Q: What surface does this 71-residue minibinder cover on its target, a DUF5753 domain-containing protein from Actinophytocola?

Target: MEPQMIWDVPVVDGLNRQRSLVVTVSDGRVAVLPPPGEGFYLPSQSIWQLHEAIRAAALVAAGMDRAAAQPTRIAR

Starting binder: SPEETMRRFLQDNGRVKIRTRNDLRAFLGVPPAPPDTPIELSLERAAATLEILEPIGRRSEEIEAALAAAQ

A: It covers two strand edges and a helix face. The binder's first strand pairs with target Phe40 and Leu42, its second strand pairs with target Val30 and Val32, and its third helix follows the target helix from Ser44 to Ala62. All structures and outcomes here are computed, not measured. Each mutant is compared with the template, the best binder so far.

Q: What does R15L/K17E/E61P/E64K do?

A: The predicted effect is negative. Binder positions 15 and 17 still touch target Tyr41, but Pro61 loses the glutamate's contact with target Trp48. Proline may disturb the third helix, though its share cannot be separated.

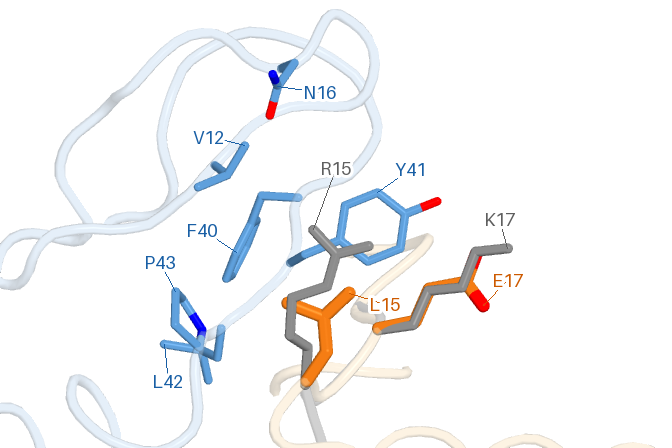
R15L/K17E near target Tyr41 and Pro43, with old side chains gray, new ones orange and target residues blue. Here and below, any dashes link polar atoms that lie close in one sampled model; the text follows the consensus of the predictions, so the two can differ.

Q: And R15E/K17R/A33G/E40V?

A: This mutant is less likely to bind, by the model. Binder Glu15 keeps target Tyr41 but loses Pro43. On the binder's second strand, Val40 touches target Arg29 but cannot make the glutamate's salt bridge.

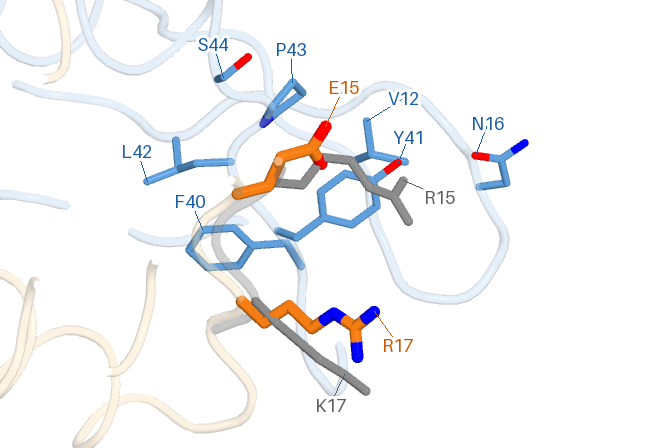
R15E/K17R beside target Tyr41 and Pro43.

Q: What about R15E/V16I?

A: It gives a predicted loss. Binder Ile16 keeps its backbone hydrogen bond and adds packing against target Leu42 and Ile47. Binder Glu15, however, loses target Pro43 and only grazes Tyr41, suggesting that arginine's longer reach suits this spot.

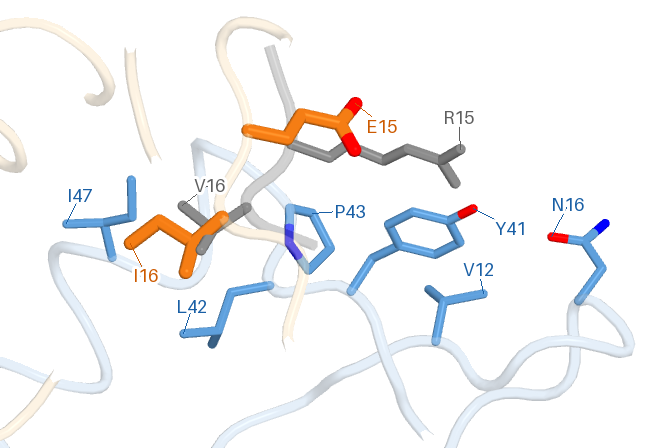
R15E/V16I with target Tyr41, Leu42 and Ile47.

Q: How does V16I/K17E/E54P/E61Q fare?

A: The predicted loss is large, and no reliable complex emerges. In the template, binder Glu54 and Glu61 both lie against target Trp48. A proline at 54 could distort the helix carrying them.

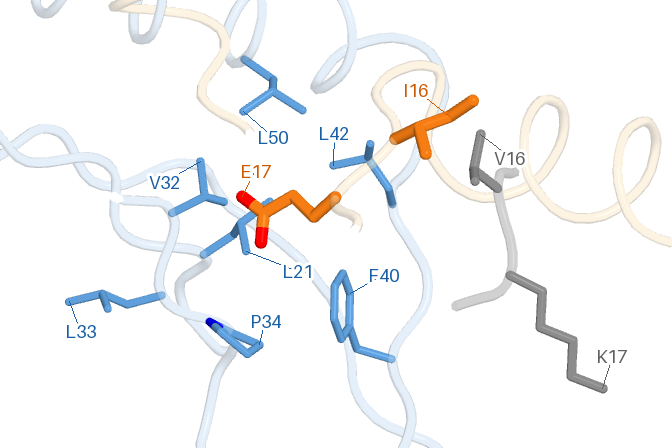
V16I/K17E overlaid on the template's pose, near target Phe40 and Leu42.

Q: And R19K/L43P/E54K/E61Q?

A: Binding is much less likely, by the model, which cannot place the binder with confidence. Binder Leu43 had nestled against target Ala58, Ala61 and Ala62. Proline would plausibly cover this nonpolar patch poorly, and both binder glutamates on target Trp48 change too.

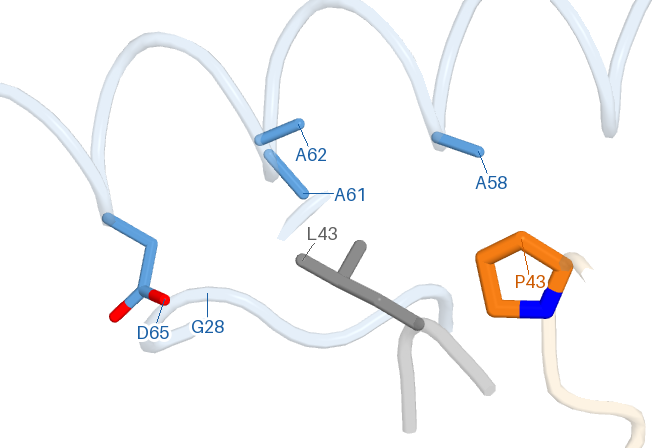
L43P overlaid on the template's pose, near target Ala58, Ala61 and Ala62.

Q: What happens with I18G/T49L?

A: The predicted effect is negative. Binder Ile18 had both packing and a backbone hydrogen bond with target Phe40, which Gly18 merely brushes. Flexible glycine may loosen the strand pairing. Binder Leu49 finds no lasting contact.

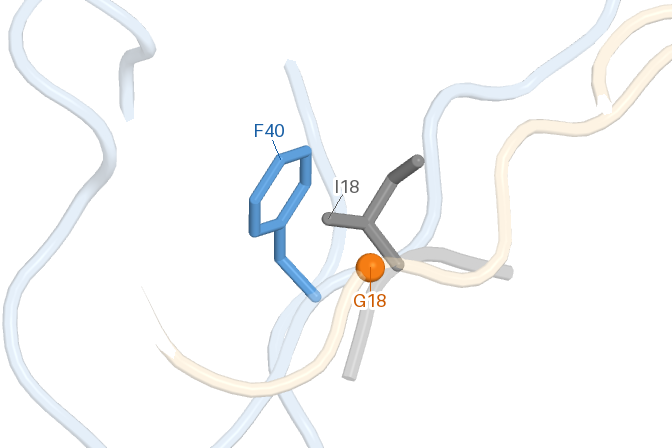
I18G beside target Phe40.

Q: And E54D/R58F, in the third helix?

A: That is a predicted loss. Binder Asp54, one carbon shorter than glutamate, no longer rests on target Trp48. Binder Phe58 makes no stable contact, where arginine had skimmed the same ring.

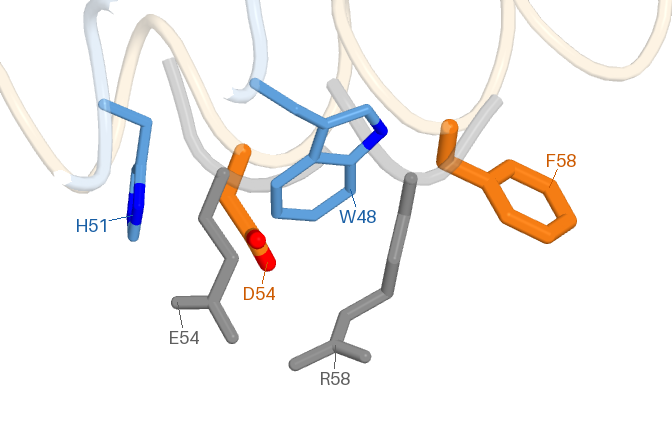
E54D/R58F near target Trp48 and His51.

Q: What of R15N/V16W/L24P/L41F?

A: The predicted effect is strongly negative, leaving no trustworthy pose. Binder Leu24 had covered target Pro34 and Phe40, and binder Leu41 had paired with target Val30. Proline in the second helix or bulky rings on the strands could each be responsible.

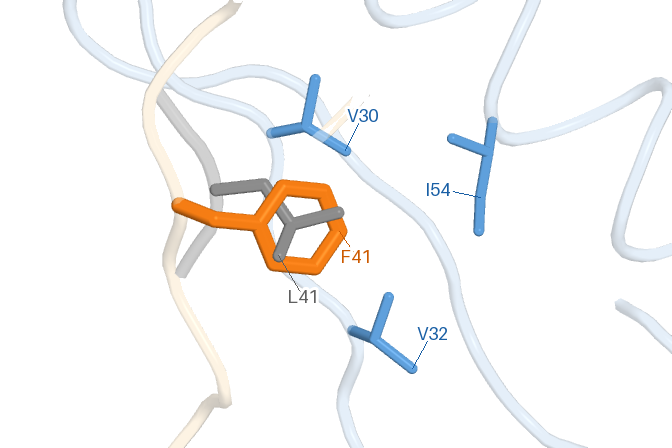
L41F among target Val30, Val32 and Ile54.

Q: How about S42Q/S60N?

A: It is far less likely to bind, by the model, and its placement is uncertain. Binder Ser42 had only grazed target Arg29, while binder Ser60 sat against target Ser44. Asparagine might crowd that spot, but the contacts do not explain so large an effect.

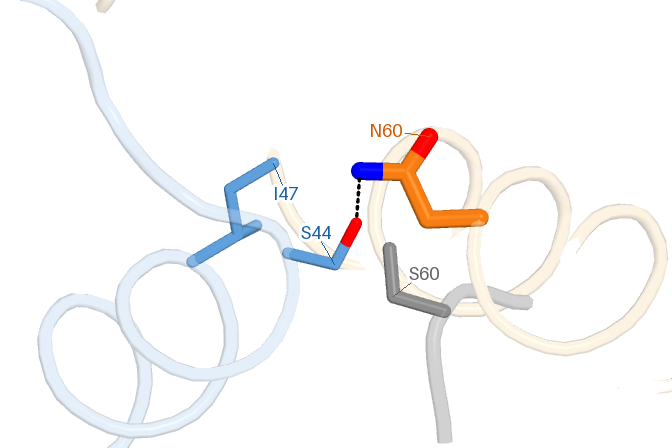
S60N near target Ser44 and Ile47.

Q: And R15Y/L28D?

A: A large predicted loss follows, and the binder shifts. Its position 15 leaves target Tyr41 and Pro43 for Pro34, and its Asp28 loses the leucine's contact with target Val32. A charge beside that nonpolar residue may be costly, though the tyrosine could also contribute.

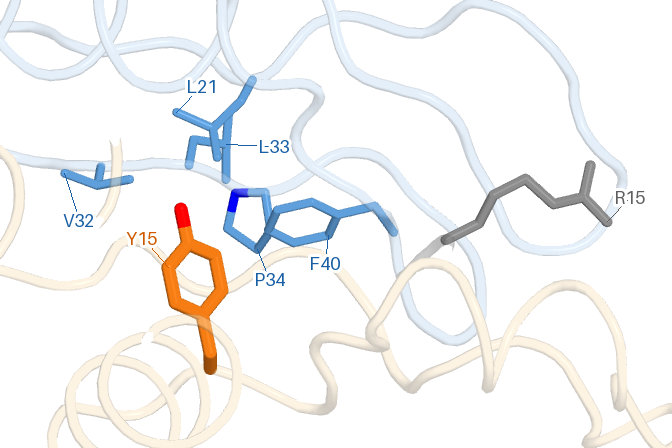
R15Y near target Pro34 and Phe40, with the template overlaid on the mutant's pose.

Q: What does I52L/P55A do?

A: It brings a large predicted gain and becomes the template. Neither position has a stable target contact before or after. Elsewhere, binder Glu61 gains a hydrogen bond to target Trp48, binder Glu64 gains one to the backbone of target Ser44, and binder Leu41 reaches target Ile54, while some other packing is lost. Replacing proline with helix-friendly alanine may seat the third helix better, but neither substitution is tested alone.

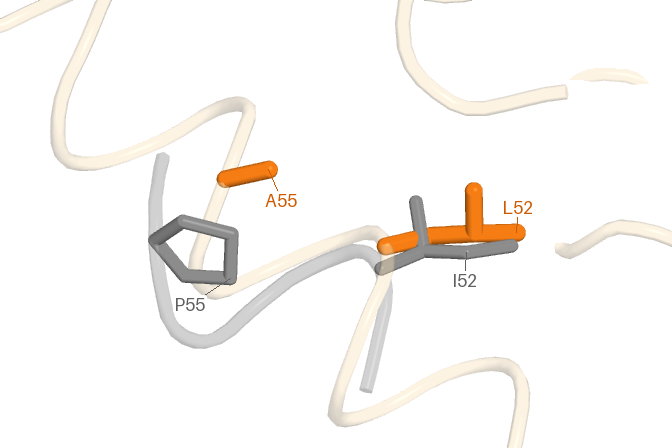
I52L/P55A, with no target residue near enough to draw.

Q: From that template, what about I18W/L24W/L53T/E61W?

A: The predicted effect is strongly negative, even though binder Trp18 and Trp24 reach more nonpolar surface, including target Leu42. Binder Thr53 hydrogen-bonds to target His51 but loses target Leu50, and binder Trp61 gives up the hydrogen bond to target Trp48. Added contact need not mean a better fit.

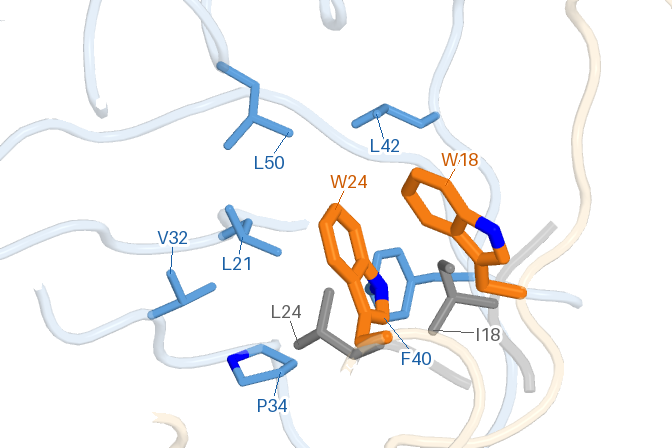
I18W/L24W among target Leu21, Phe40, Leu42 and Leu50.

Q: And L28V/L53N/E54L/G57I?

A: By the model, binding is much less likely, with no dependable complex. Polar asparagine replaces binder Leu53, which lay on target Leu50 and His51. Binder Gly57 sat close to target Ile47 and Trp48, where isoleucine may lack room.

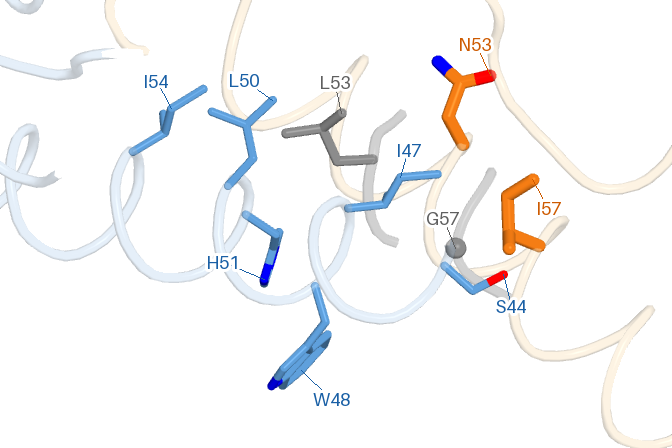
L53N/G57I near target Ile47, Trp48, Leu50 and His51.

Q: What comes of I18E/L24K?

A: The predicted loss is large. The binder moves, its position 18 losing the pairing with target Phe40 and its position 24 leaving target Pro34. Both substitutions put charges on a nonpolar patch, which probably cannot repay the cost of stripping away their water.

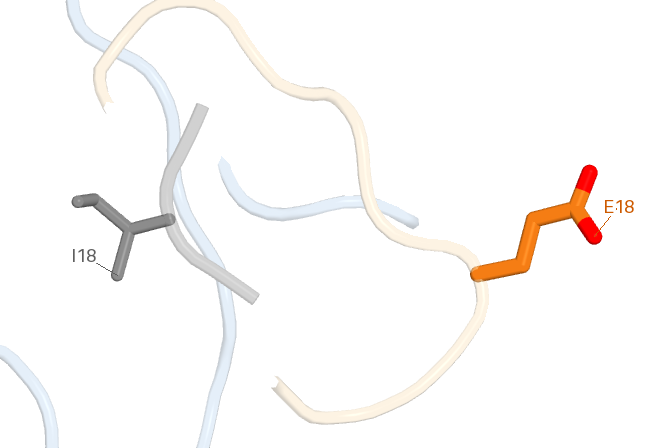
I18E with the template overlaid on the mutant's pose and no target residue near enough to draw.

Q: How does R21M/L41V/L50E/E64N turn out?

A: It shows a large predicted loss and no convincing pose. Binder Leu50 had packed against target His51, Ile54 and Arg55, so glutamate may bury a charge there. The hydrogen bonds from binder Glu64 to target Ser44 are also at risk.

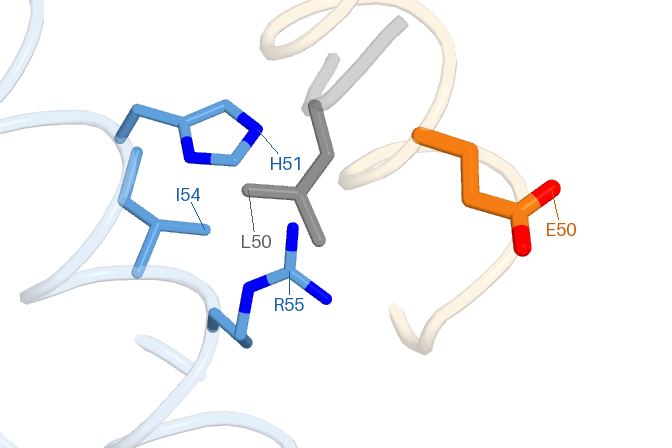
L50E overlaid on the template's pose, near target His51, Ile54 and Arg55.

Q: And D12A/T20S/L28A/E40M?

A: This mutant is more likely to bind, by the model, and becomes the template. Binder Met40 adds target Ser26 to the Arg29 and Ala31 that glutamate touched, so a long, uncharged side chain may suit this strand face. Binder Ala12 releases target Tyr41, which binder Gln11 now meets. Binder Ala28 leaves target Val32, and binder position 20 still has no stable contact. No single substitution can take the credit.

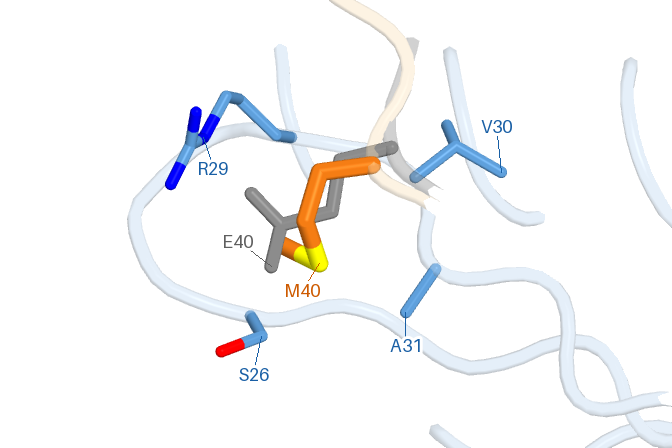
E40M beside target Ser26, Arg29 and Ala31.

Q: What about R15E/V16P/A48E/E61Q?

A: The predicted effect is strongly negative. Binder Pro16, which has no amide hydrogen to donate, loses the backbone bond to target Leu42, and binder Ile18 loses its bond to target Phe40. Binder Glu15 only skims the surface arginine covered, and binder Gln61 leaves target Trp48.

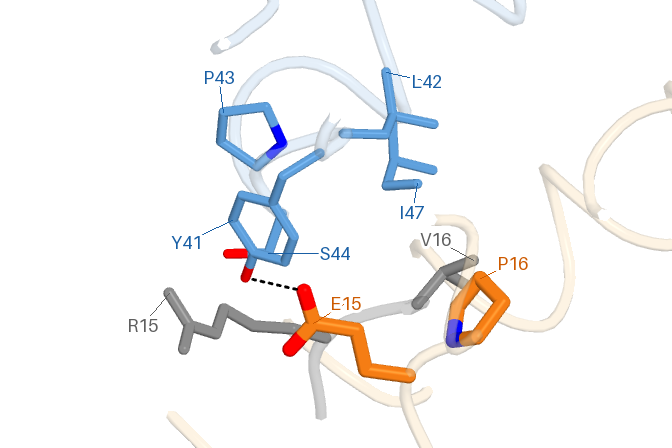
R15E/V16P near target Tyr41, Leu42 and Pro43, with the template overlaid on the mutant's pose.

Q: And Q11D/L50I?

A: The predicted effect is about neutral, so the template stays. Binder Ile50 meets target His51, Ile54 and Arg55 just as leucine does, suggesting that either nonpolar shape fits. Binder Asp11 keeps only a faint contact with target Tyr41.

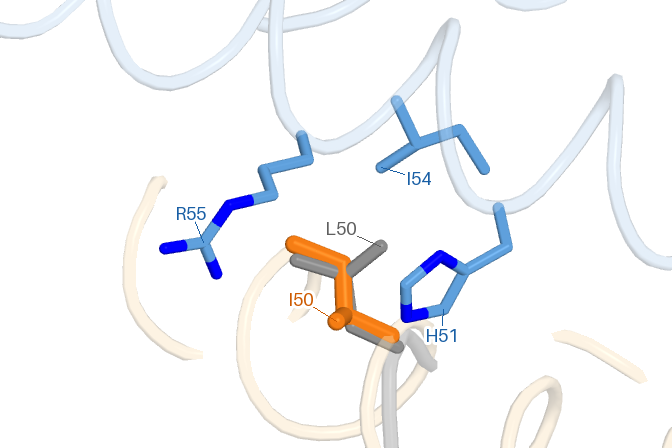
L50I against target His51, Ile54 and Arg55.

Q: Which design is best overall?

A: It combines I52L/P55A with D12A/T20S/L28A/E40M. By the model, it is far more likely to bind than the start, and its interface is predicted with confidence.

Final binder: SPEETMRRFLQANGRVKIRSRNDLRAFAGVPPAPPDTPIMLSLERAAATLELLEAIGRRSEEIEAALAAAQ

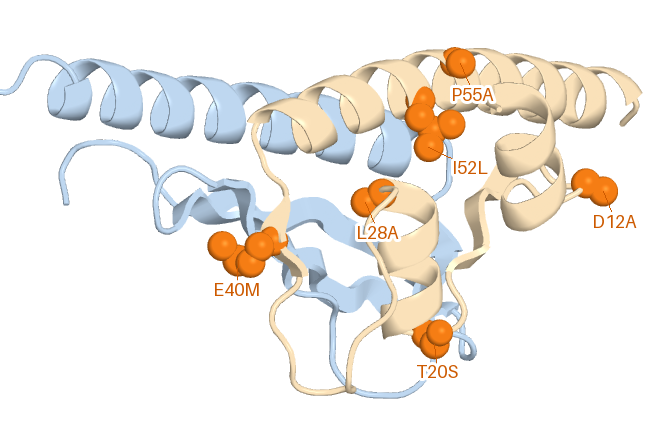
The final complex, with the target pale blue, the binder pale orange and side chains that differ from the start as orange spheres.

Q: What does this target want from a binder?

A: The predictions favor backbone pairing at both strand edges, through binder Val16 and Ile18 on one side and Ile39 and Leu41 on the other. Beside these, they favor binder Arg15 over target Tyr41 and Pro43, medium nonpolar side chains at binder 18 and 24, and possibly methionine at 40.

In the binder's third helix, they favor leucines at 43, 50 and 53, with isoleucine apparently tolerated at 50, and Leu52 together with Ala55. Binder positions 57 and 60 seem best kept small, with glutamates at 54 and 61 facing target Trp48 and at 64 facing target Ser44.

They disfavor proline or glycine in the first strand, proline in the contacting helices, and charges against nonpolar patches. Because every mutant carries several substitutions, each preference at a single position remains an inference.